Mutating a minibinder against an HMA domain-containing protein

The target is an HMA domain-containing protein from Bacillales: MNTQLKTFTVKGMHCEGCENRIQKVLNEIPGVSNVQADHSEGKVELQATEEVSAKHVRQKIKSLGFKVQGGDQ

The starting minibinder is: SPEPFEEFPEKFRERLQRLYRALGGSQDMLDIAKMAHKVLTDEQFERALREAMKARGDADAVMTIFQRAANEAEEQN

The predicted pose of the binder on its target:
């Protein structure tokens, strides 16, 4: 199954609890795997199949109380 | 065992303990609450804590309440 690396810039992620929360929620999205959140860089990286919408991922991150950009391309 | 809540002002500890227990001992909630307390005034944190107590053991709602409160405080400067 082919996946692509997606990178999102996330603001408001300042602790390990924030990272864990994002990683748990995003890894549950069908087609998403290997989610790594890094609060020191404000960055979330993940592997996604072509069916995964970057908009859907951003909406999930926003629903947790963060601000987010990126994941396109 | 040692109280993880001693990092907070004493006036918040009992309520945070009750919240922690209601959520089944969520360390992620504690981490997010500690982060929020660093960026919030005591008045702002007390408001967020009061809202979180109403969430009645919904861990996602509690953590979102603290996360959004912290974000609002950072945006108001």
């Amino acid at each position: 199954m082919n996946t692509q690396l997606k990178t999102f810039t996330v603001k408001g992620m300042h602790c390990e609890g924030c990272e864990n929360r994002i990683q748990k929620v995003l890894n549950e999205i069908p087609g998403v795997s290997n989610v790594q959140a890094d609060h020191s860089e404000g960055k979330v990286e993940l592997q996604a199949t072509e069916e995964v919408s970057a908009k859907h991922v951003r909406q999930k991150i926003k629903s947790l109380g963060f601000k987010v950009q990126g994941g396109d391309q | 065992s040692p109280e993880p809540f001693e990092e907070f002002p004493e006036k918040f500890r009992e309520r945070l303990q009750r919240l922690y227990r209601a959520l089944g001992g969520s360390q992620d909630m504690l981490d997010i609450a500690k982060m929020a307390h660093k960026v919030l005034t005591d008045e702002q944190f007390e408001r967020a804590l009061r809202e979180a107590m109403k969430a009645r053991g919904d861990a996602d709602a509690v953590m979102t309440i603290f996360q959004r409160a912290a974000n609002e405080a950072e945006e108001q400067n």

Every structure and every effect on binding described here comes from computation rather than from measurement.

1. What does D28Q, in the binder's second helix, do to the starting design? Result: It ranks worse. The original aspartate lies against target G17 and N20, hydrogen-bonds to N20 and forms a salt bridge with K24. The longer, neutral glutamine may fit this spot poorly, but its contacts cannot be modelled reliably.

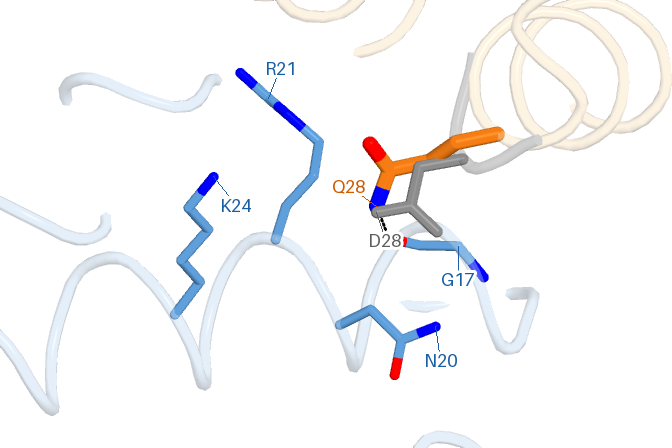
D28Q beside target G17, N20, R21 and K24, with the old side chain gray, the new one orange and target residues blue. Dashes in these pictures mark polar contacts in a single prediction; only those that persist from model to model count as bonds in the text.

2. How does the shorter amide of D28N fare? Result: Predicted affinity is about unchanged. Asparagine still touches target G17 and hydrogen-bonds to N20, while binder T64 gains contact with target L64. The salt bridge disappears at little apparent cost, suggesting that size matters more than charge here. The working design keeps D28.

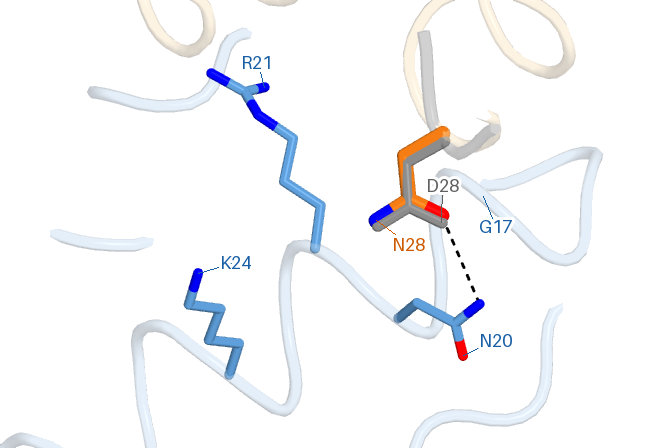
D28N with target G17, N20, R21 and K24.

3. What if M35Y puts an aromatic ring on the binder's second helix? Result: The ranking hardly moves. Tyrosine rests against target H14 as methionine does, so the ring seems to replace that contact without adding to it. The mutation is not kept.

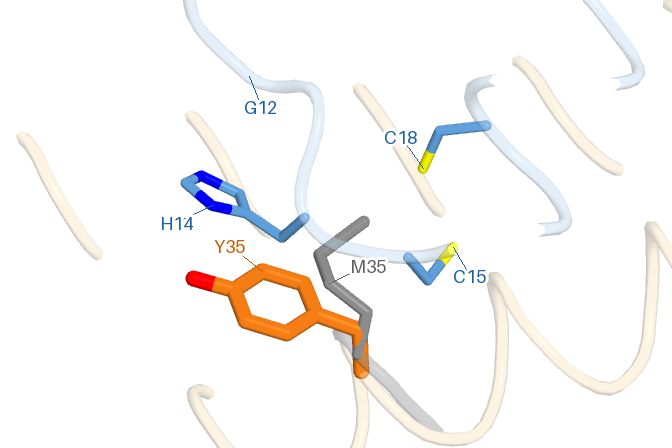
M35Y near target G12, H14, C15 and C18.

4. What about a branched side chain, with M35L? Result: The variant underperforms in silico and has no dependable pose. Leucine is hydrophobic too, but may lack the reach that lets methionine and tyrosine meet target H14.

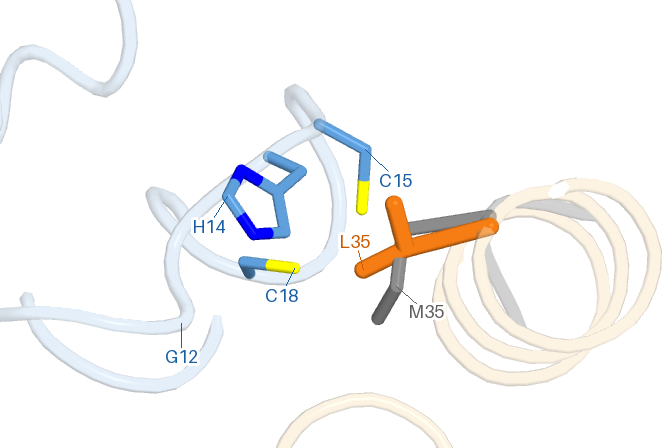
M35L laid onto the earlier design's pose, with target G12, H14, C15 and C18.

5. What happens when D28W brings in tryptophan? Result: Predicted affinity falls sharply. The complex is too uncertain to interpret, but a double ring probably cannot fit where aspartate nestles against target G17 and hydrogen-bonds to N20.

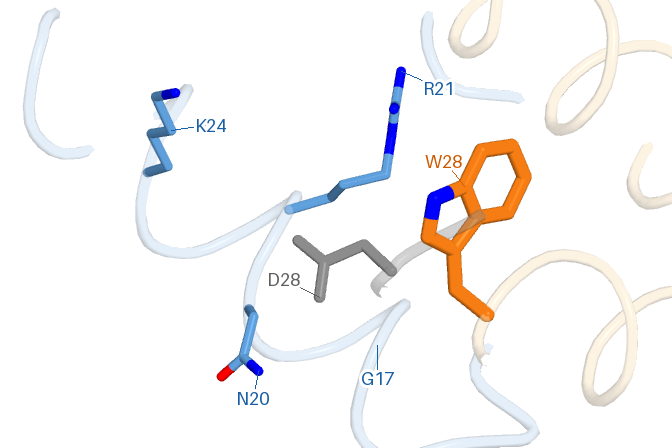
D28W beside target G17, N20, R21 and K24.

6. How does Q67E, in the binder's fourth helix, compare? Result: It ranks worse. Glutamine hydrogen-bonds to the backbone of target G12 and lies against G65 and F66. Glutamate has a similar shape but is charged and cannot donate a hydrogen bond, a plausible cause that the uncertain model cannot confirm.

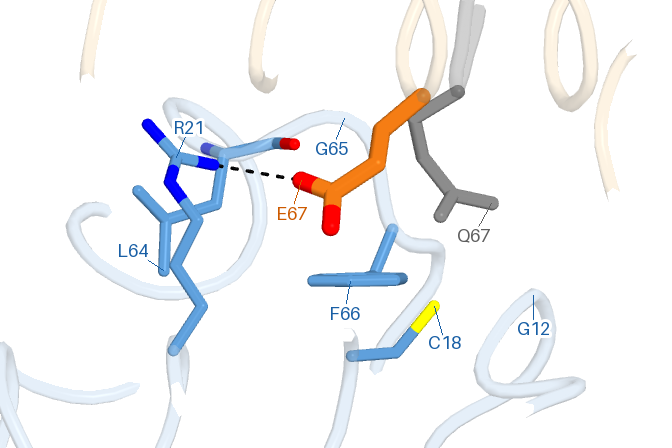
Q67E among target G12, C18, R21, L64, G65 and F66.

7. Does D28Y change the picture at position 28? Result: It underperforms the working design in silico. No clear binding pose emerges. Tyrosine can form hydrogen bonds, but its hydroxyl probably sits too far out to reproduce aspartate's bond to target N20.

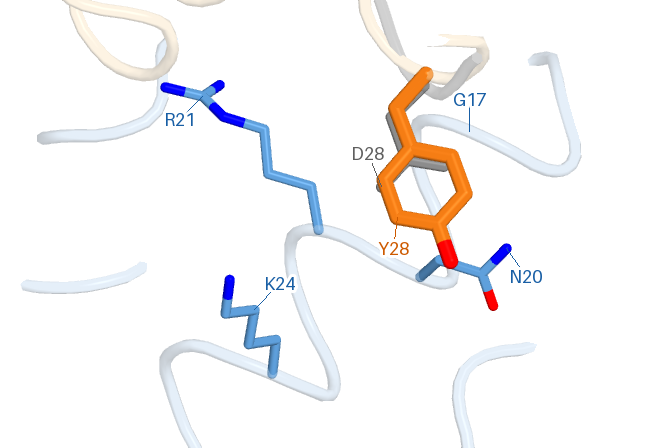
D28Y with target G17, N20, R21 and K24.

8. What does M63P do in the binder's fourth helix? Result: It ranks about level, and is not carried forward. Proline often disrupts helices, yet here it preserves methionine's contact with target R21. Elsewhere, binder T64 and E74 gain packing against target L64 and H14 respectively, while binder D31 loses its contact with target C15.

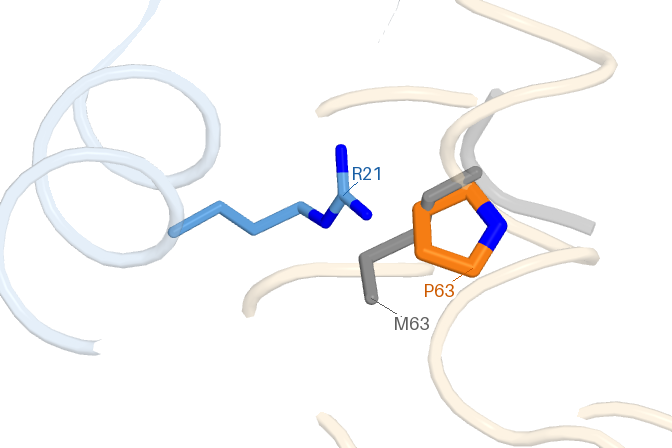
M63P next to target R21.

9. And M63Q, at the same position? Result: Predicted affinity falls, and the variant's placement is uncertain. Methionine and proline both offer nonpolar surface to target R21, so glutamine's polar tip may be a poorer partner for the arginine's carbon chain.

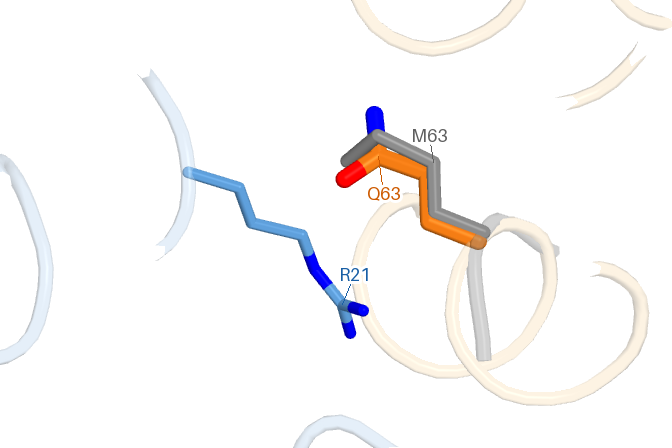
M63Q next to target R21.

10. What follows from D60L, an acid-to-hydrophobe mutation in the binder's fourth helix? Result: The design ranks worse, with no trustworthy pose. D60 hydrogen-bonds to target R21 through its backbone, which leucine also has, so that contact does not explain the drop. Losing a negative charge near the arginine may contribute.

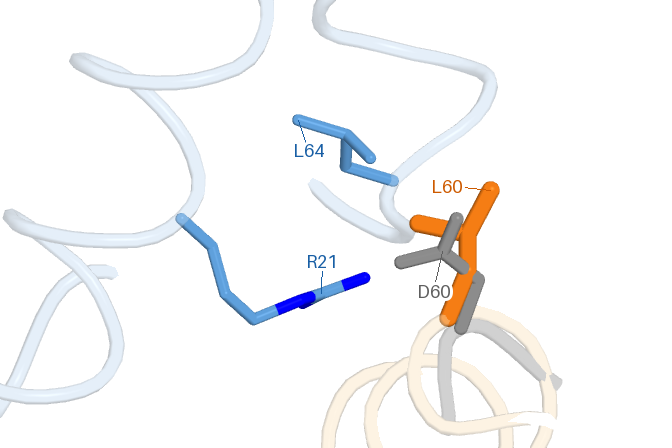
D60L near target R21 and L64.

11. Does shortening an acid with E75D, in the binder's fourth helix, matter? Result: Predicted affinity holds about steady. Either acid forms a salt bridge with target K67, whose flexible side chain presumably absorbs the difference in length. E75 stays in the working design.

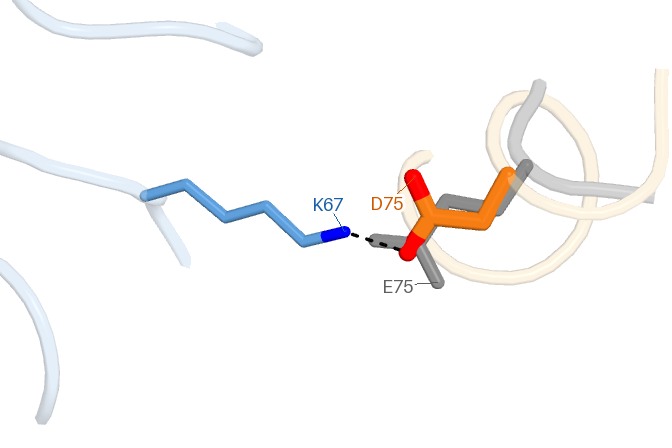
E75D beside target K67.

12. How does the binder's second helix respond to I32S? Result: The mutation underperforms in silico. Isoleucine covers target G17 and C18, and the small, polar serine probably leaves that patch poorly filled, although its own contacts are unresolved.

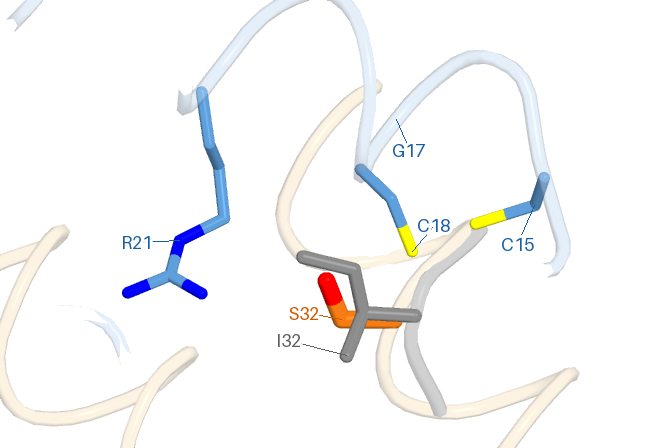
I32S with target C15, G17, C18 and R21.

13. What about D31W, one residue earlier? Result: Predicted affinity drops. Aspartate sits against target C15 and G17 and hydrogen-bonds to the G17 backbone. The variant cannot be placed with confidence, but such a close approach to the main chain likely suits a small hydrogen-bond acceptor better than a bulky ring.

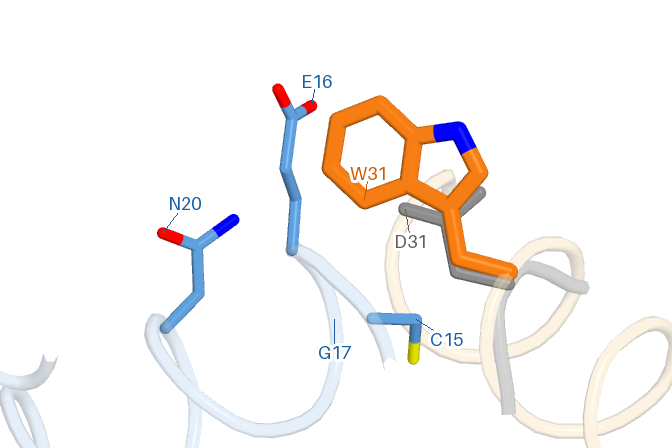
D31W near target C15, E16, G17 and N20.

14. What comes of R68K, which trades one basic residue for another in the binder's fourth helix? Result: The two designs rank much alike. Arginine only grazes target K62, S63 and G65, whereas lysine settles against G65, apparently too small a gain to matter. The working design retains R68.

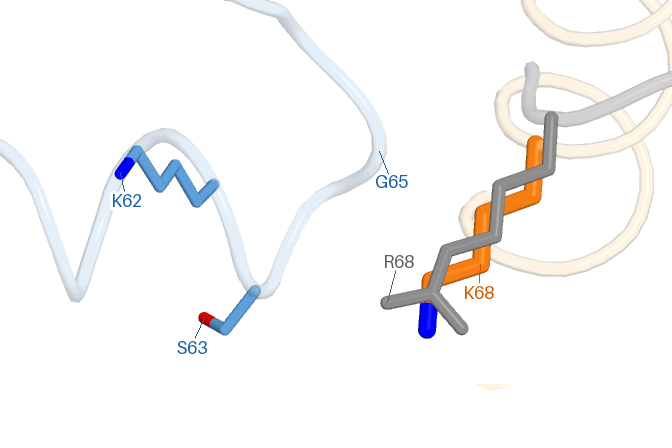
R68K beside target K62, S63 and G65.

15. How does histidine fare, in D28H? Result: It ranks far worse, and the pose is unreliable. Of the replacements tried here, only asparagine holds level, which suggests that the space beside target G17 and N20 calls for a polar group of aspartate's size.

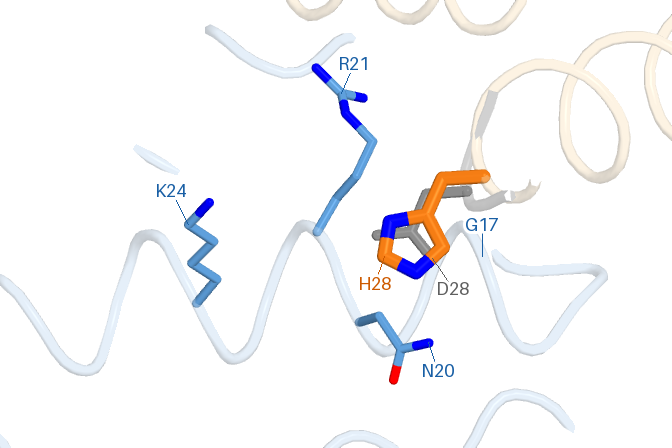
D28H with target G17, N20, R21 and K24.

16. What is the effect of V39K, in the binder's second helix? Result: It outperforms the working design in silico. Valine makes no consistent contact with the target, while lysine reaches target H14. Its length probably extends the interface, since the new contact is packing rather than a salt bridge. V39K joins the working design.

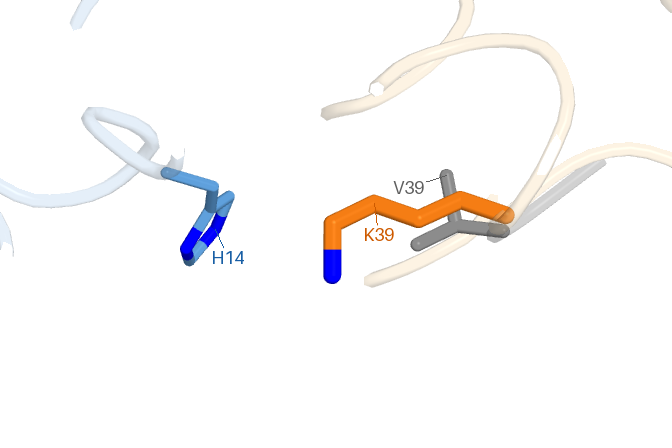
V39K next to target H14.

17. With V39K in place, what does N71K do in the binder's fourth helix? Result: Predicted affinity falls steeply. Asparagine hydrogen-bonds to the backbone of target G65. Lysine may forfeit that bond and bring a repelling positive charge near target K67, though no reliable structure is available to show this.

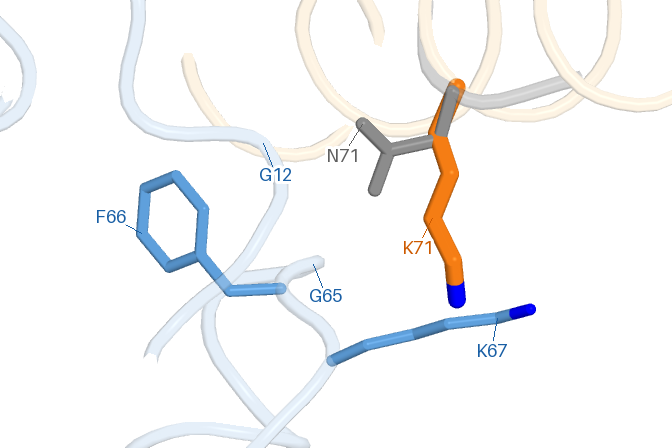
N71K among target G12, G65, F66 and K67.

18. What does N71M do on the same background? Result: Predicted affinity rises greatly. The hydrogen bond to target G65 gives way to packing against target K11 and K67, and binder R68 gains a hydrogen bond to the backbone of target S63. Uncharged methionine can plausibly lie along the carbon chains of both lysines, where another lysine would be repelled. N71M is kept.

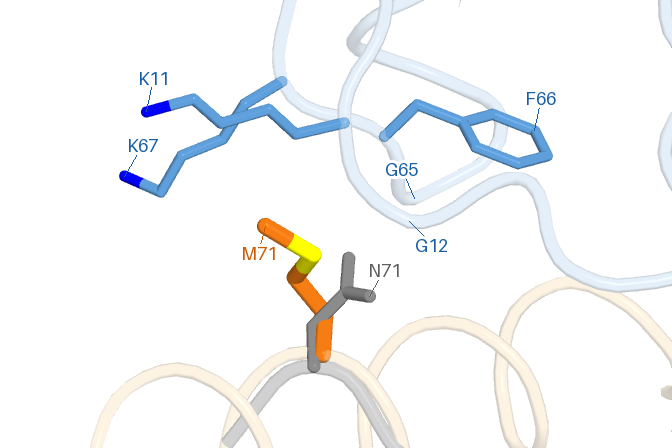
N71M among target K11, G12, G65, F66 and K67.

The best design overall carries V39K/N71M and ranks far better than the start, with a confidently predicted interface. Its sequence is: SPEPFEEFPEKFRERLQRLYRALGGSQDMLDIAKMAHKKLTDEQFERALREAMKARGDADAVMTIFQRAAMEAEEQN

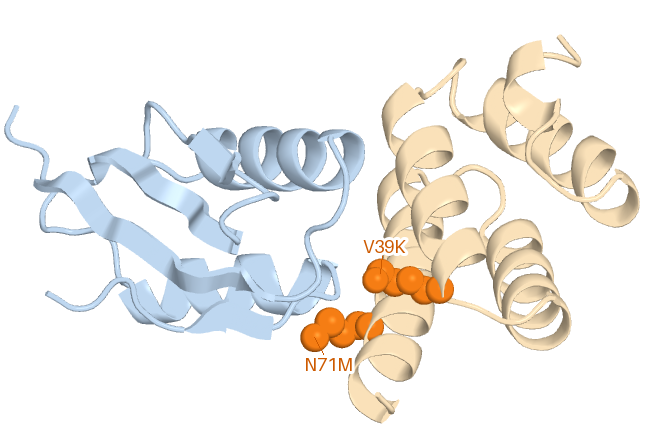
The whole final complex, with the target pale blue, the binder pale orange and the V39K/N71M side chains as orange spheres.

What does this target want from a binder? The predictions favor an interface carried by the binder's second and fourth helices. On the second, they favor short polar residues facing target G17 and its neighbors: aspartate or asparagine at 28, and aspartate at 31, even though it lies near the like charge of target E16. Hydrophobic isoleucine at 32 covers target G17 and C18. Side chains long enough to reach target H14 are preferred at 35 (methionine or tyrosine) and 39 (lysine).

On the fourth helix, the predictions favor keeping binder D60, T64 and a nonpolar residue at 63 around target R21, along with glutamine at 67 for the backbone of target G12. Methionine at 71, against target K11 and K67, brings the largest predicted gain. Binder E74 hydrogen-bonds to target H14, either acid at 75 pairs with target K67, and arginine and lysine rank alike at 68, a comparison made only before N71M.

The computed rankings argue against rings or extra length at binder position 28, tryptophan at 31, serine at 32, leucine at 35 or 60, glutamine at 63, glutamate at 67 and lysine at 71. The steepest predicted losses come from D28W, D28H and N71K.